# Mutating a minibinder against ATP:cob(I)alamin adenosyltransferase

The target is a bacterial ATP:cob(I)alamin adenosyltransferase: MGNVVTKHSISSELAQKMIDQAVAKARQMGVAENIAILDDGGNLKAFSRMDGAPILSIEIAQNKAYTALFGVSTQDFFDFIQRDPSLLAGIPTLARVAAYGGGFPIKVGGEVVGAIGVSGAPTVQHDVDCAKAALALVPDAMRAE

The starting binder has 79 residues: SDAEDKFLEAFAKFIAKYYARSKELRRFFGNPDRKISYERILRYLRENRSGIVDLIRIINEMHENGLMDPDADGEEVVQ

In silico complex, binder last:
Amino acid sequence: MGNVVTKHSISSELAQKMIDQAVAKARQMGVAENIAILDDGGNLKAFSRMDGAPILSIEIAQNKAYTALFGVSTQDFFDFIQRDPSLLAGIPTLARVAAYGGGFPIKVGGEVVGAIGVSGAPTVQHDVDCAKAALALVPDAMRAE
Amino acid sequence: SDAEDKFLEAFAKFIAKYYARSKELRRFFGNPDRKISYERILRYLRENRSGIVDLIRIINEMHENGLMDPDADGEEVVQ
Repeated sequence: MGNVVTKHSISSELAQKMIDQAVAKARQMGVAENIAILDDGGNLKAFSRMDGAPILSIEIAQNKAYTALFGVSTQDFFDFIQRDPSLLAGIPTLARVAAYGGGFPIKVGGEVVGAIGVSGAPTVQHDVDCAKAALALVPDAMRAE
Repeated sequence: SDAEDKFLEAFAKFIAKYYARSKELRRFFGNPDRKISYERILRYLRENRSGIVDLIRIINEMHENGLMDPDADGEEVVQ
């Protein structure tokens, strides 16, 4: 008689620490980023627009995070779709989807508890490096105790 | 390939976790009376690549409309 399910979602505290770490990395690299963190349900949990980050990538950062909720990085998603012309043509017609690097699921113990998306720097690799700096804060395993 | 398997398995897990009881997804899979299993979702994705676009579109529409399927959400809506 389970009328409810249990889901785990990123805490606001971890989300804010991840934002701060991504910003620190962007500053170290001399770039300005938009950094979005969504919870497991796709709702905005934390966001930072660094001074100088383009307004056009505010939505892109969020779309990268949203797409990563599907369970793989947005680069891995591009790697999947690039082999199929119908997907290459169809996926860009979808709202809220970004099929290029800078989006990552946030996983604890193999469970997706949220996602991060980064956009605004001159190259996708800058966005990826910022996201990975934030991901380094995430625990690798769910505590069994 | 590894990239294909990685995405399809991850996406099937995502759908099964959040949408397996959704009326929209049950209708999409032609089984309106019961939740859709991970294995059924994964098989569909492997056999119907273009259906991925349709599934993401349906998911996006559910998010935009704020659809709260009482069975999927455990009847916590008190409206």

The binder's first and fourth helices meet a hydrophobic patch formed by target F70, F77, F80, I91 and L94, with charged D40, D76 and D84 around its rim. Nothing here is measured in a lab: structures and outcomes alike are computed predictions. Each step mutates the parent, the best binder so far.

## 1. I52->R/R57->M

What happens with I52->R/R57->M, both in helix 4? The result is a large predicted loss, with no reliable pose. In the parent, I52 rests on target F80 and R57 on target L94. Putting a charge against an aromatic ring may be the costlier change, though the two are not separated.

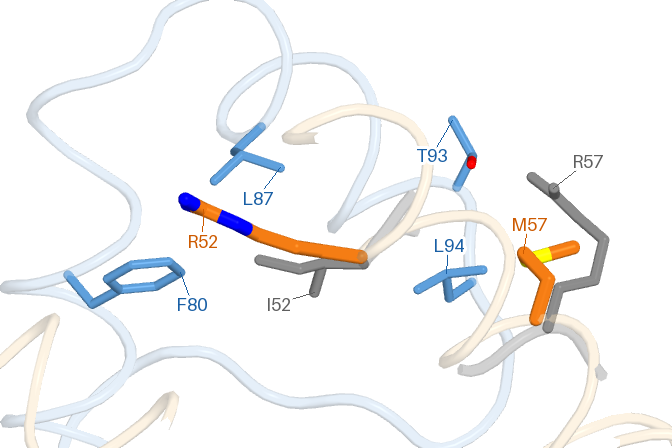
I52->R/R57->M on the parent's pose near target F80 and L94, with old side chains gray, new ones orange and target residues blue. In every panel, a dashed line is a polar contact in that particular model; the text follows the consensus of the predictions, so the two can differ.

## 2. F7->E/Y18->S

How does helix 1 take F7->E/Y18->S? The predicted loss is large, and docking becomes uncertain. Binder F7 lies against target F77 and F80, an unlikely home for a carboxylate. Binder Y18 touches target K7 and hydrogen-bonds to D40, a reach serine probably lacks.

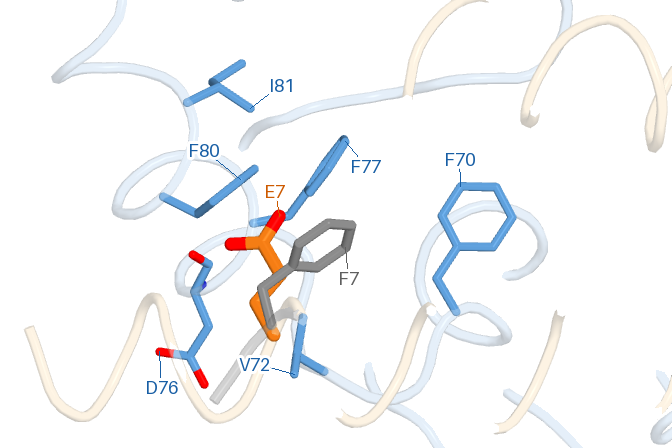
F7->E on the parent's pose, beside target F77 and F80.

## 3. R57->K/H63->K

What about two lysines, R57->K/H63->K? They bring a large predicted loss and leave the pose unsettled. Binder R57 leans on target L94, and H63 on target Y66. Lysine keeps arginine's charge, but lacks the flat surface that both original side chains offer for packing.

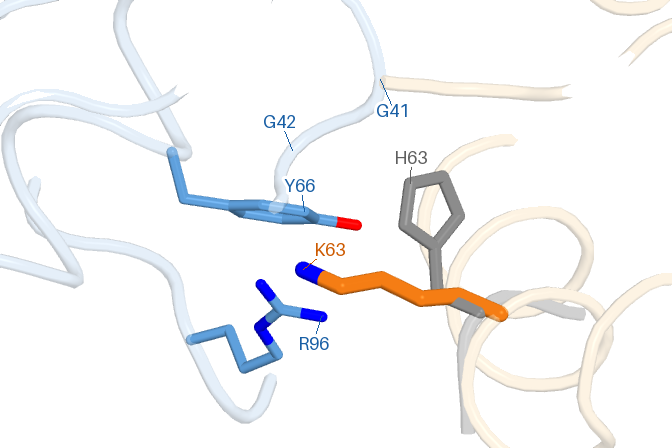
H63->K on the parent's pose, near target Y66 and R96.

## 4. F7->I/I52->V

Where does the all-hydrophobic pair F7->I/I52->V lead? It leads to a large predicted loss, without a trustworthy pose. Both binder positions touch target F80 in the parent, and both shrink. Hydrophobic character may be insufficient without the volume to fill the space.

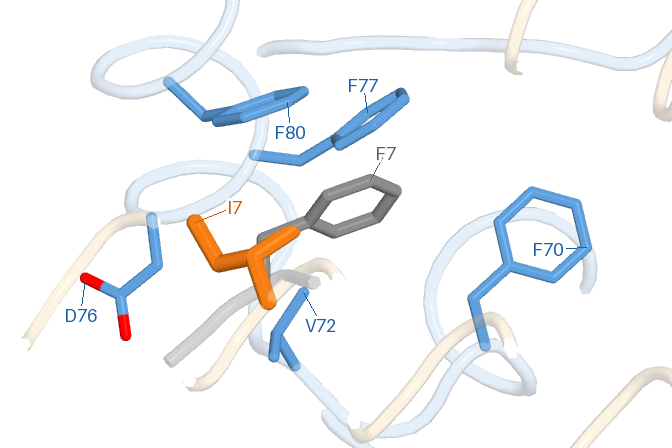
F7->I beside target F70, F77 and F80.

## 5. L8->K/A10->F

What follows from L8->K/A10->F in helix 1? A large predicted loss follows, with no dependable placement. Binder L8 helps cover target F80, while A10 sits against target G71. Lysine brings charge to the first contact, and phenylalanine plausibly crowds the second.

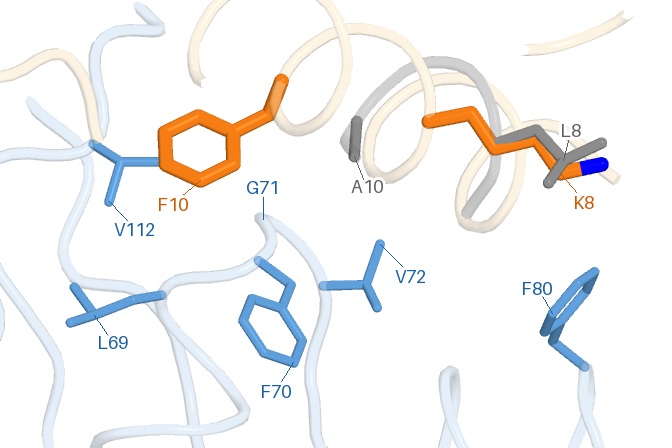
L8->K/A10->F on the parent's pose, near target G71 and F80.

## 6. E4->N/F7->Y

How does E4->N/F7->Y fare? It gives a large predicted loss, and the pose is unresolved. Binder E4 lies along target F80, which the shorter asparagine may cover less well. Tyrosine retains the ring of binder F7, but its hydroxyl may lack a partner beside target F77 and F80.

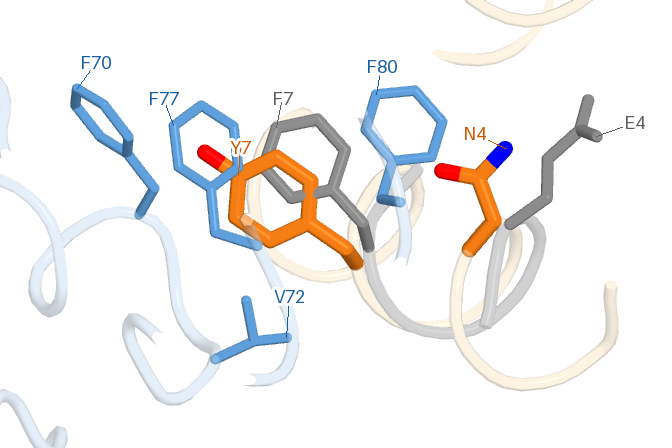
E4->N/F7->Y on the parent's pose, near target F77 and F80.

## 7. I52->E/E76->D

What do the acidic replacements I52->E/E76->D do? They cause a large predicted loss, with no clear docking. Binder E76, in a strand, only grazes target V4, so suspicion falls on I52 and its contact with target F80. Together with step 1, this suggests that neither charge suits position 52.

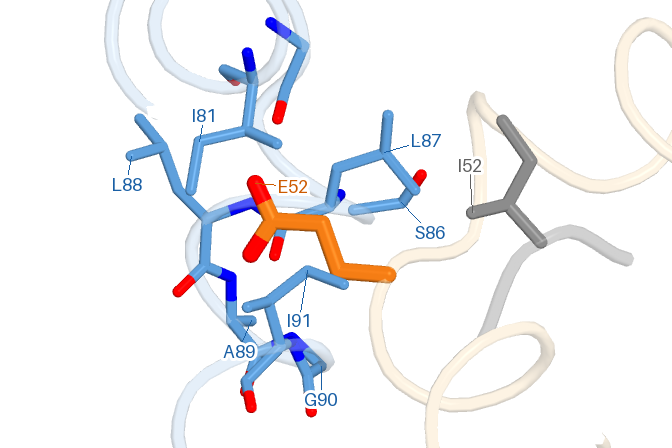
I52->E on the parent's pose, near target D84, L87 and I91.

## 8. F7->L/R49->I

What comes of F7->L/R49->I? Here the predicted loss is large and the placement uncertain. Leucine removes the binder's ring from beside target F77 and F80. In helix 4, isoleucine cannot make the salt bridge that binder R49 forms with target D84. Either could matter.

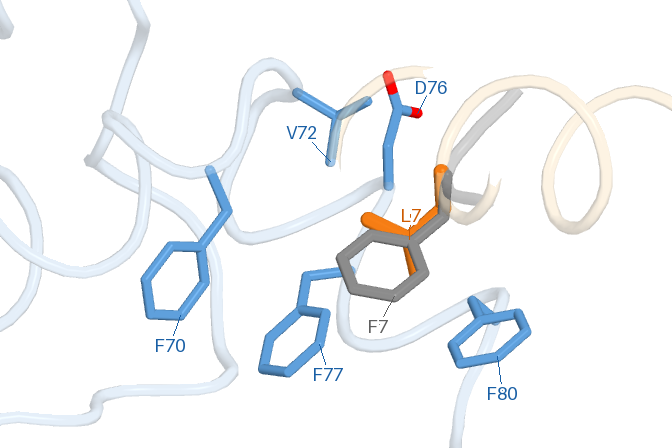
F7->L on the parent's pose, beside target F77 and F80.

## 9. F7->L/A10->P

And if the combination is F7->L/A10->P? It too is a large predicted loss without a reliable pose. Besides giving up the ring at binder position 7, it puts proline opposite target G71. Proline lacks a backbone amide hydrogen and may distort helix 1, so this says little about leucine alone.

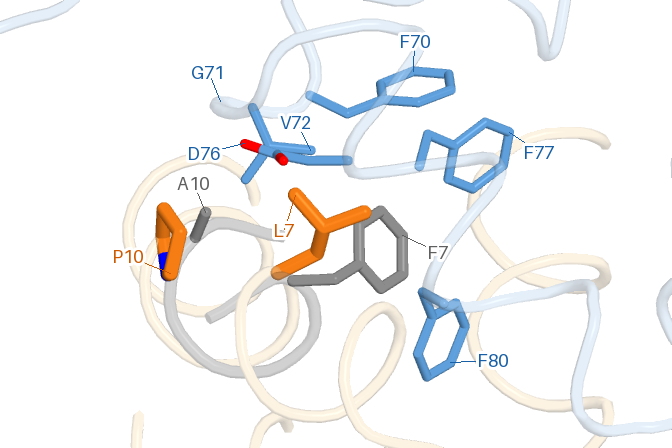
F7->L/A10->P on the parent's pose, near target G71, F77 and F80.

## 10. D54->S/G74->D

What is the effect of D54->S/G74->D, in helix 4 and a loop? The effect is a large predicted loss, with docking in doubt. Neither binder residue touches the target consistently in the parent, so contacts do not explain it. The loop might depend on glycine's flexibility.

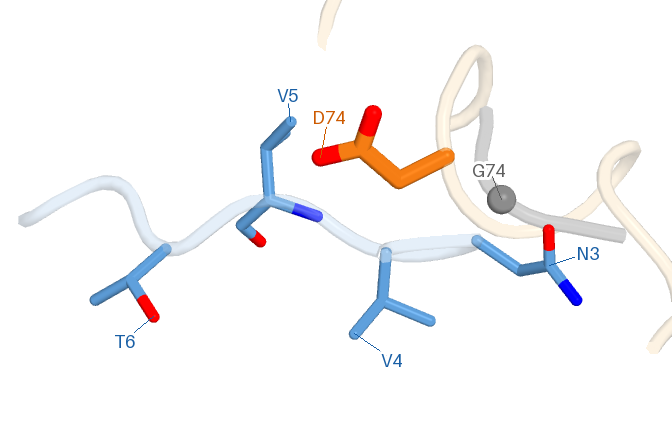
G74->D on the parent's pose, near target N3, V4, V5 and T6.

## 11. F7->Y/R57->H

How do the aromatic replacements F7->Y/R57->H compare with the parent? They amount to a large predicted loss and no settled pose. The binder again brings a hydroxyl toward target F77 and F80, while histidine may fall short of target L94, which R57 reaches.

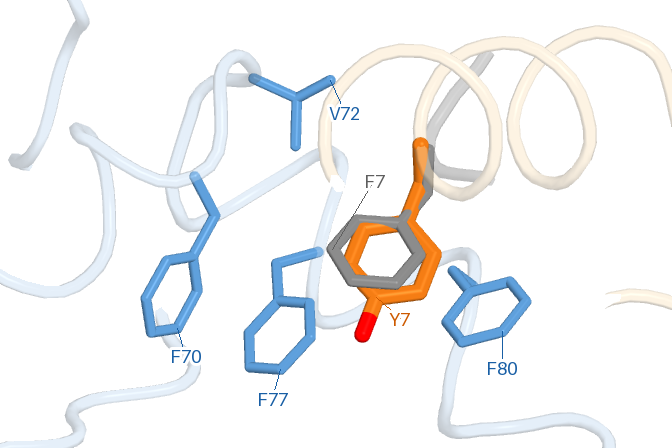
F7->Y on the parent's pose, beside target F77 and F80.

## 12. F7->Q/K17->D

What does F7->Q/K17->D do to helix 1? It produces a large predicted loss, with the pose undetermined. Glutamine offers a polar amide to target F77 and F80. Binder K17 forms a salt bridge with target E111 and a hydrogen bond to the backbone of V112, and aspartate can replace neither.

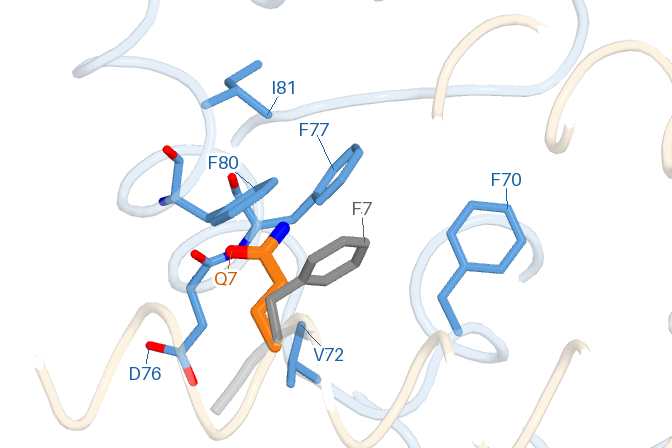
F7->Q on the parent's pose, beside target F77 and F80.

## 13. A10->S/F11->I

What happens with the neighbouring mutations A10->S/F11->I? There is a predicted loss, milder than the earlier ones, and the binder shifts. S10 still touches target G71 and I11 still touches target F70, but the backbone hydrogen bond between binder F11 and target F70 disappears.

Binder F7, K17 and R49 pick up contacts with target V72, D40 and F80, respectively. These apparently do not make up for the losses, which include binder K6's salt bridge to target D76 and binder S1's hydrogen bond to target R83.

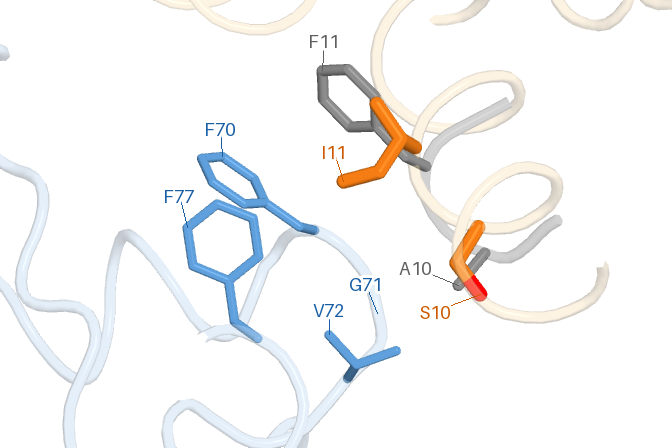
A10->S/F11->I beside target F70 and G71.

## 14. R49->I/E76->D

How does the binder respond to R49->I/E76->D, with F7 left in place? The predicted loss is large, with no credible pose. Because binder E76 scarcely meets the target, removing R49's salt bridge to target D84 is the more direct explanation. Shortening E76 could still contribute.

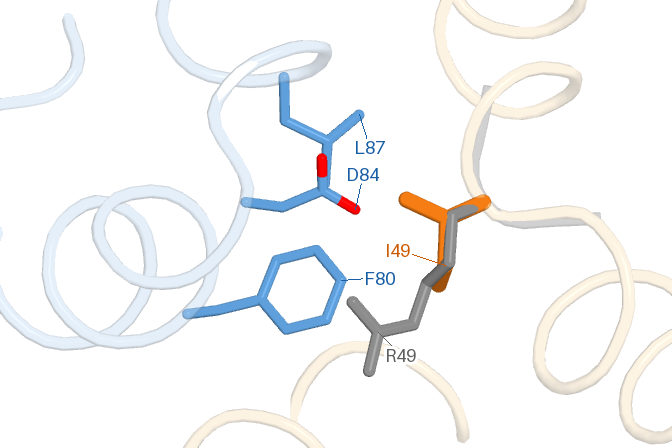
R49->I on the parent's pose, near target F80, D84 and L87.

## 15. E4->L/F14->R

What if the binder trades charges and hydrophobic groups with E4->L/F14->R? A predicted loss results, smaller than most so far, although the pose is uncertain. Leucine seems compatible with target F80, which binder E4 touches. Arginine looks less suited to replacing binder F14 against target L69 and F70.

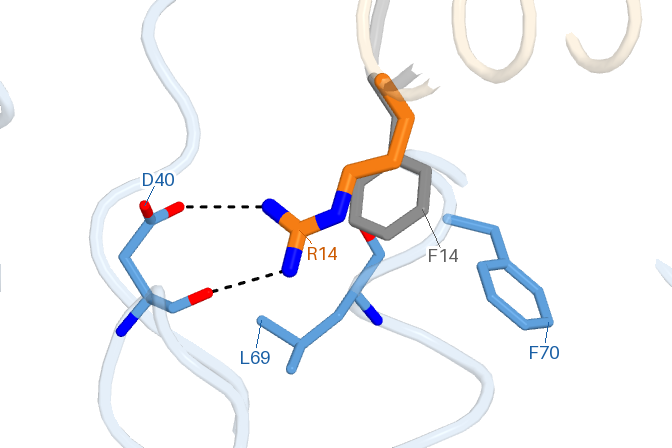
F14->R near target D40, L69 and F70.

## 16. A3->I/E64->D

What does A3->I/E64->D do, with one mutation in each contacting helix? It yields a predicted gain and becomes the parent. Binder A3 touches only target D79, whereas I3 spreads across D76, D79, F80 and R83, plausibly filling spare room.

Binder E64 has no lasting contact, but the shorter D64 forms a salt bridge with target R96. Binder N60 also settles against R96, while K6 loses its packing on target D76 and keeps the salt bridge. Either mutation, or both, could account for the gain.

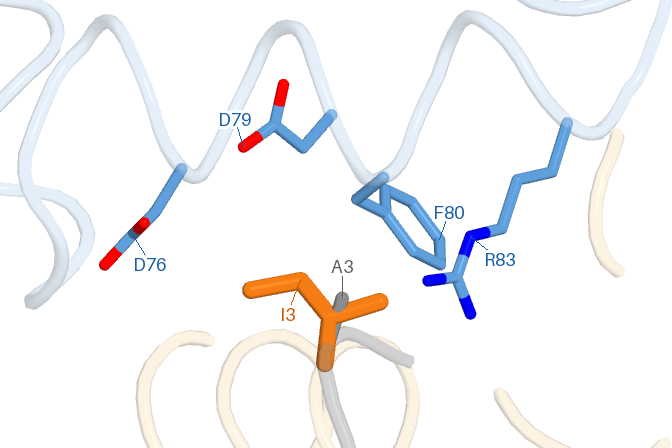
A3->I beside target D76, D79, F80 and R83.

## 17. S1->G/E4->N

On this parent, what follows from S1->G/E4->N? The outcome is a large predicted loss, with no firm pose. Binder S1 now only brushes target R83, while E4 still lies on target F80. As in step 6, asparagine may cover that ring poorly, and both mutations could loosen the start of the helix.

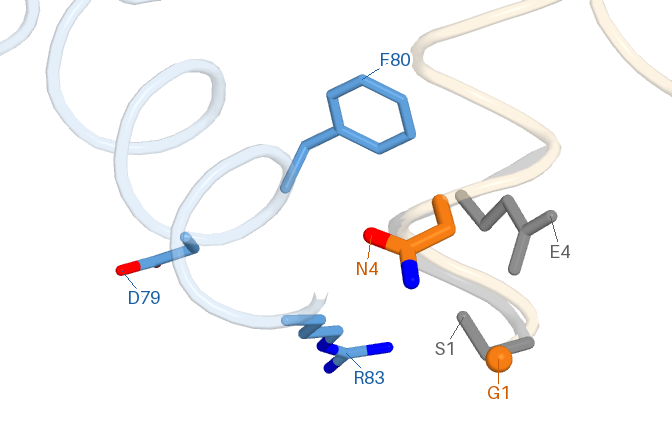
S1->G/E4->N on the parent's pose, near target F80 and R83.

## 18. I36->T/E75->K

What do the loop mutations I36->T/E75->K bring? They bring a predicted gain and are kept. Neither position holds a steady target contact before or after, so any explanation is indirect.

Elsewhere, binder K17 switches its salt bridge from target E111 to D40, and binder Y18 stops packing on D40. Binder I59 meets target F70, and the backbone of binder M68 hydrogen-bonds to target N43. The loops may be influencing how the binder sits.

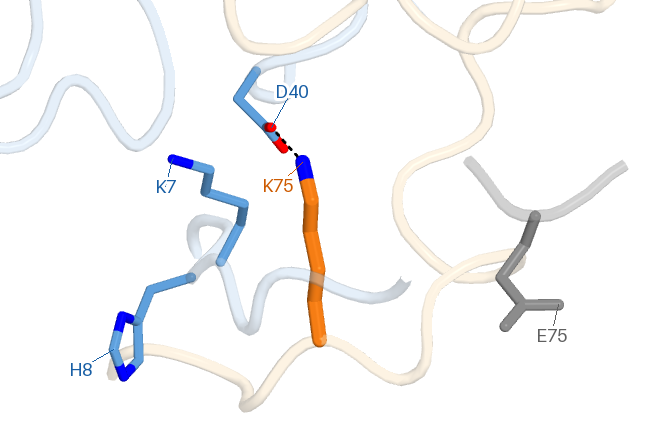
E75->K near target K7, H8 and D40, with the old binder laid onto the new pose.

## What this target wants

The best design carries A3->I/I36->T/E64->D/E75->K, a large predicted gain over the start, with a confidently modelled interface: SDIEDKFLEAFAKFIAKYYARSKELRRFFGNPDRKTSYERILRYLRENRSGIVDLIRIINEMHDNGLMDPDADGKEVVQ

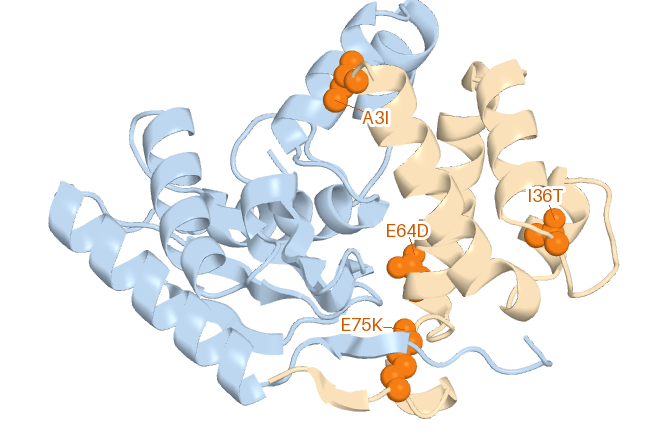
The final complex, with the target pale blue, the binder pale orange and the mutated side chains as orange spheres.

The predictions favor a closely fitted hydrophobic centre. Binder F7, F11 and F14 supply aromatic rings along target L69, F70, F77 and F80. Aliphatic I3, L8 and I52 surround target F80, helped by the long side chains of E4 and R49. Binder V53, I56 and I59 extend the cover over target I91, L94 and F70, and the small A10 fits against target G71.

At the rim, they favor complementary polar groups: binder K6 for target D76, K17 and Y18 for target D40, and D64 for target R96. Binder N60 and H63 add hydrogen bonds around target Y66 and R96, while loop residues M68 and P70 rest near target G41.

They disfavor replacing binder F7, putting charge at positions 8, 14 or 52, placing a bulky residue or proline at 10, and shortening E4, R49 or R57. Every mutation comes in a pair, so these preferences remain inferences. Positions without steady contacts also deserve care, since changing them accompanies both a predicted gain and a large predicted loss.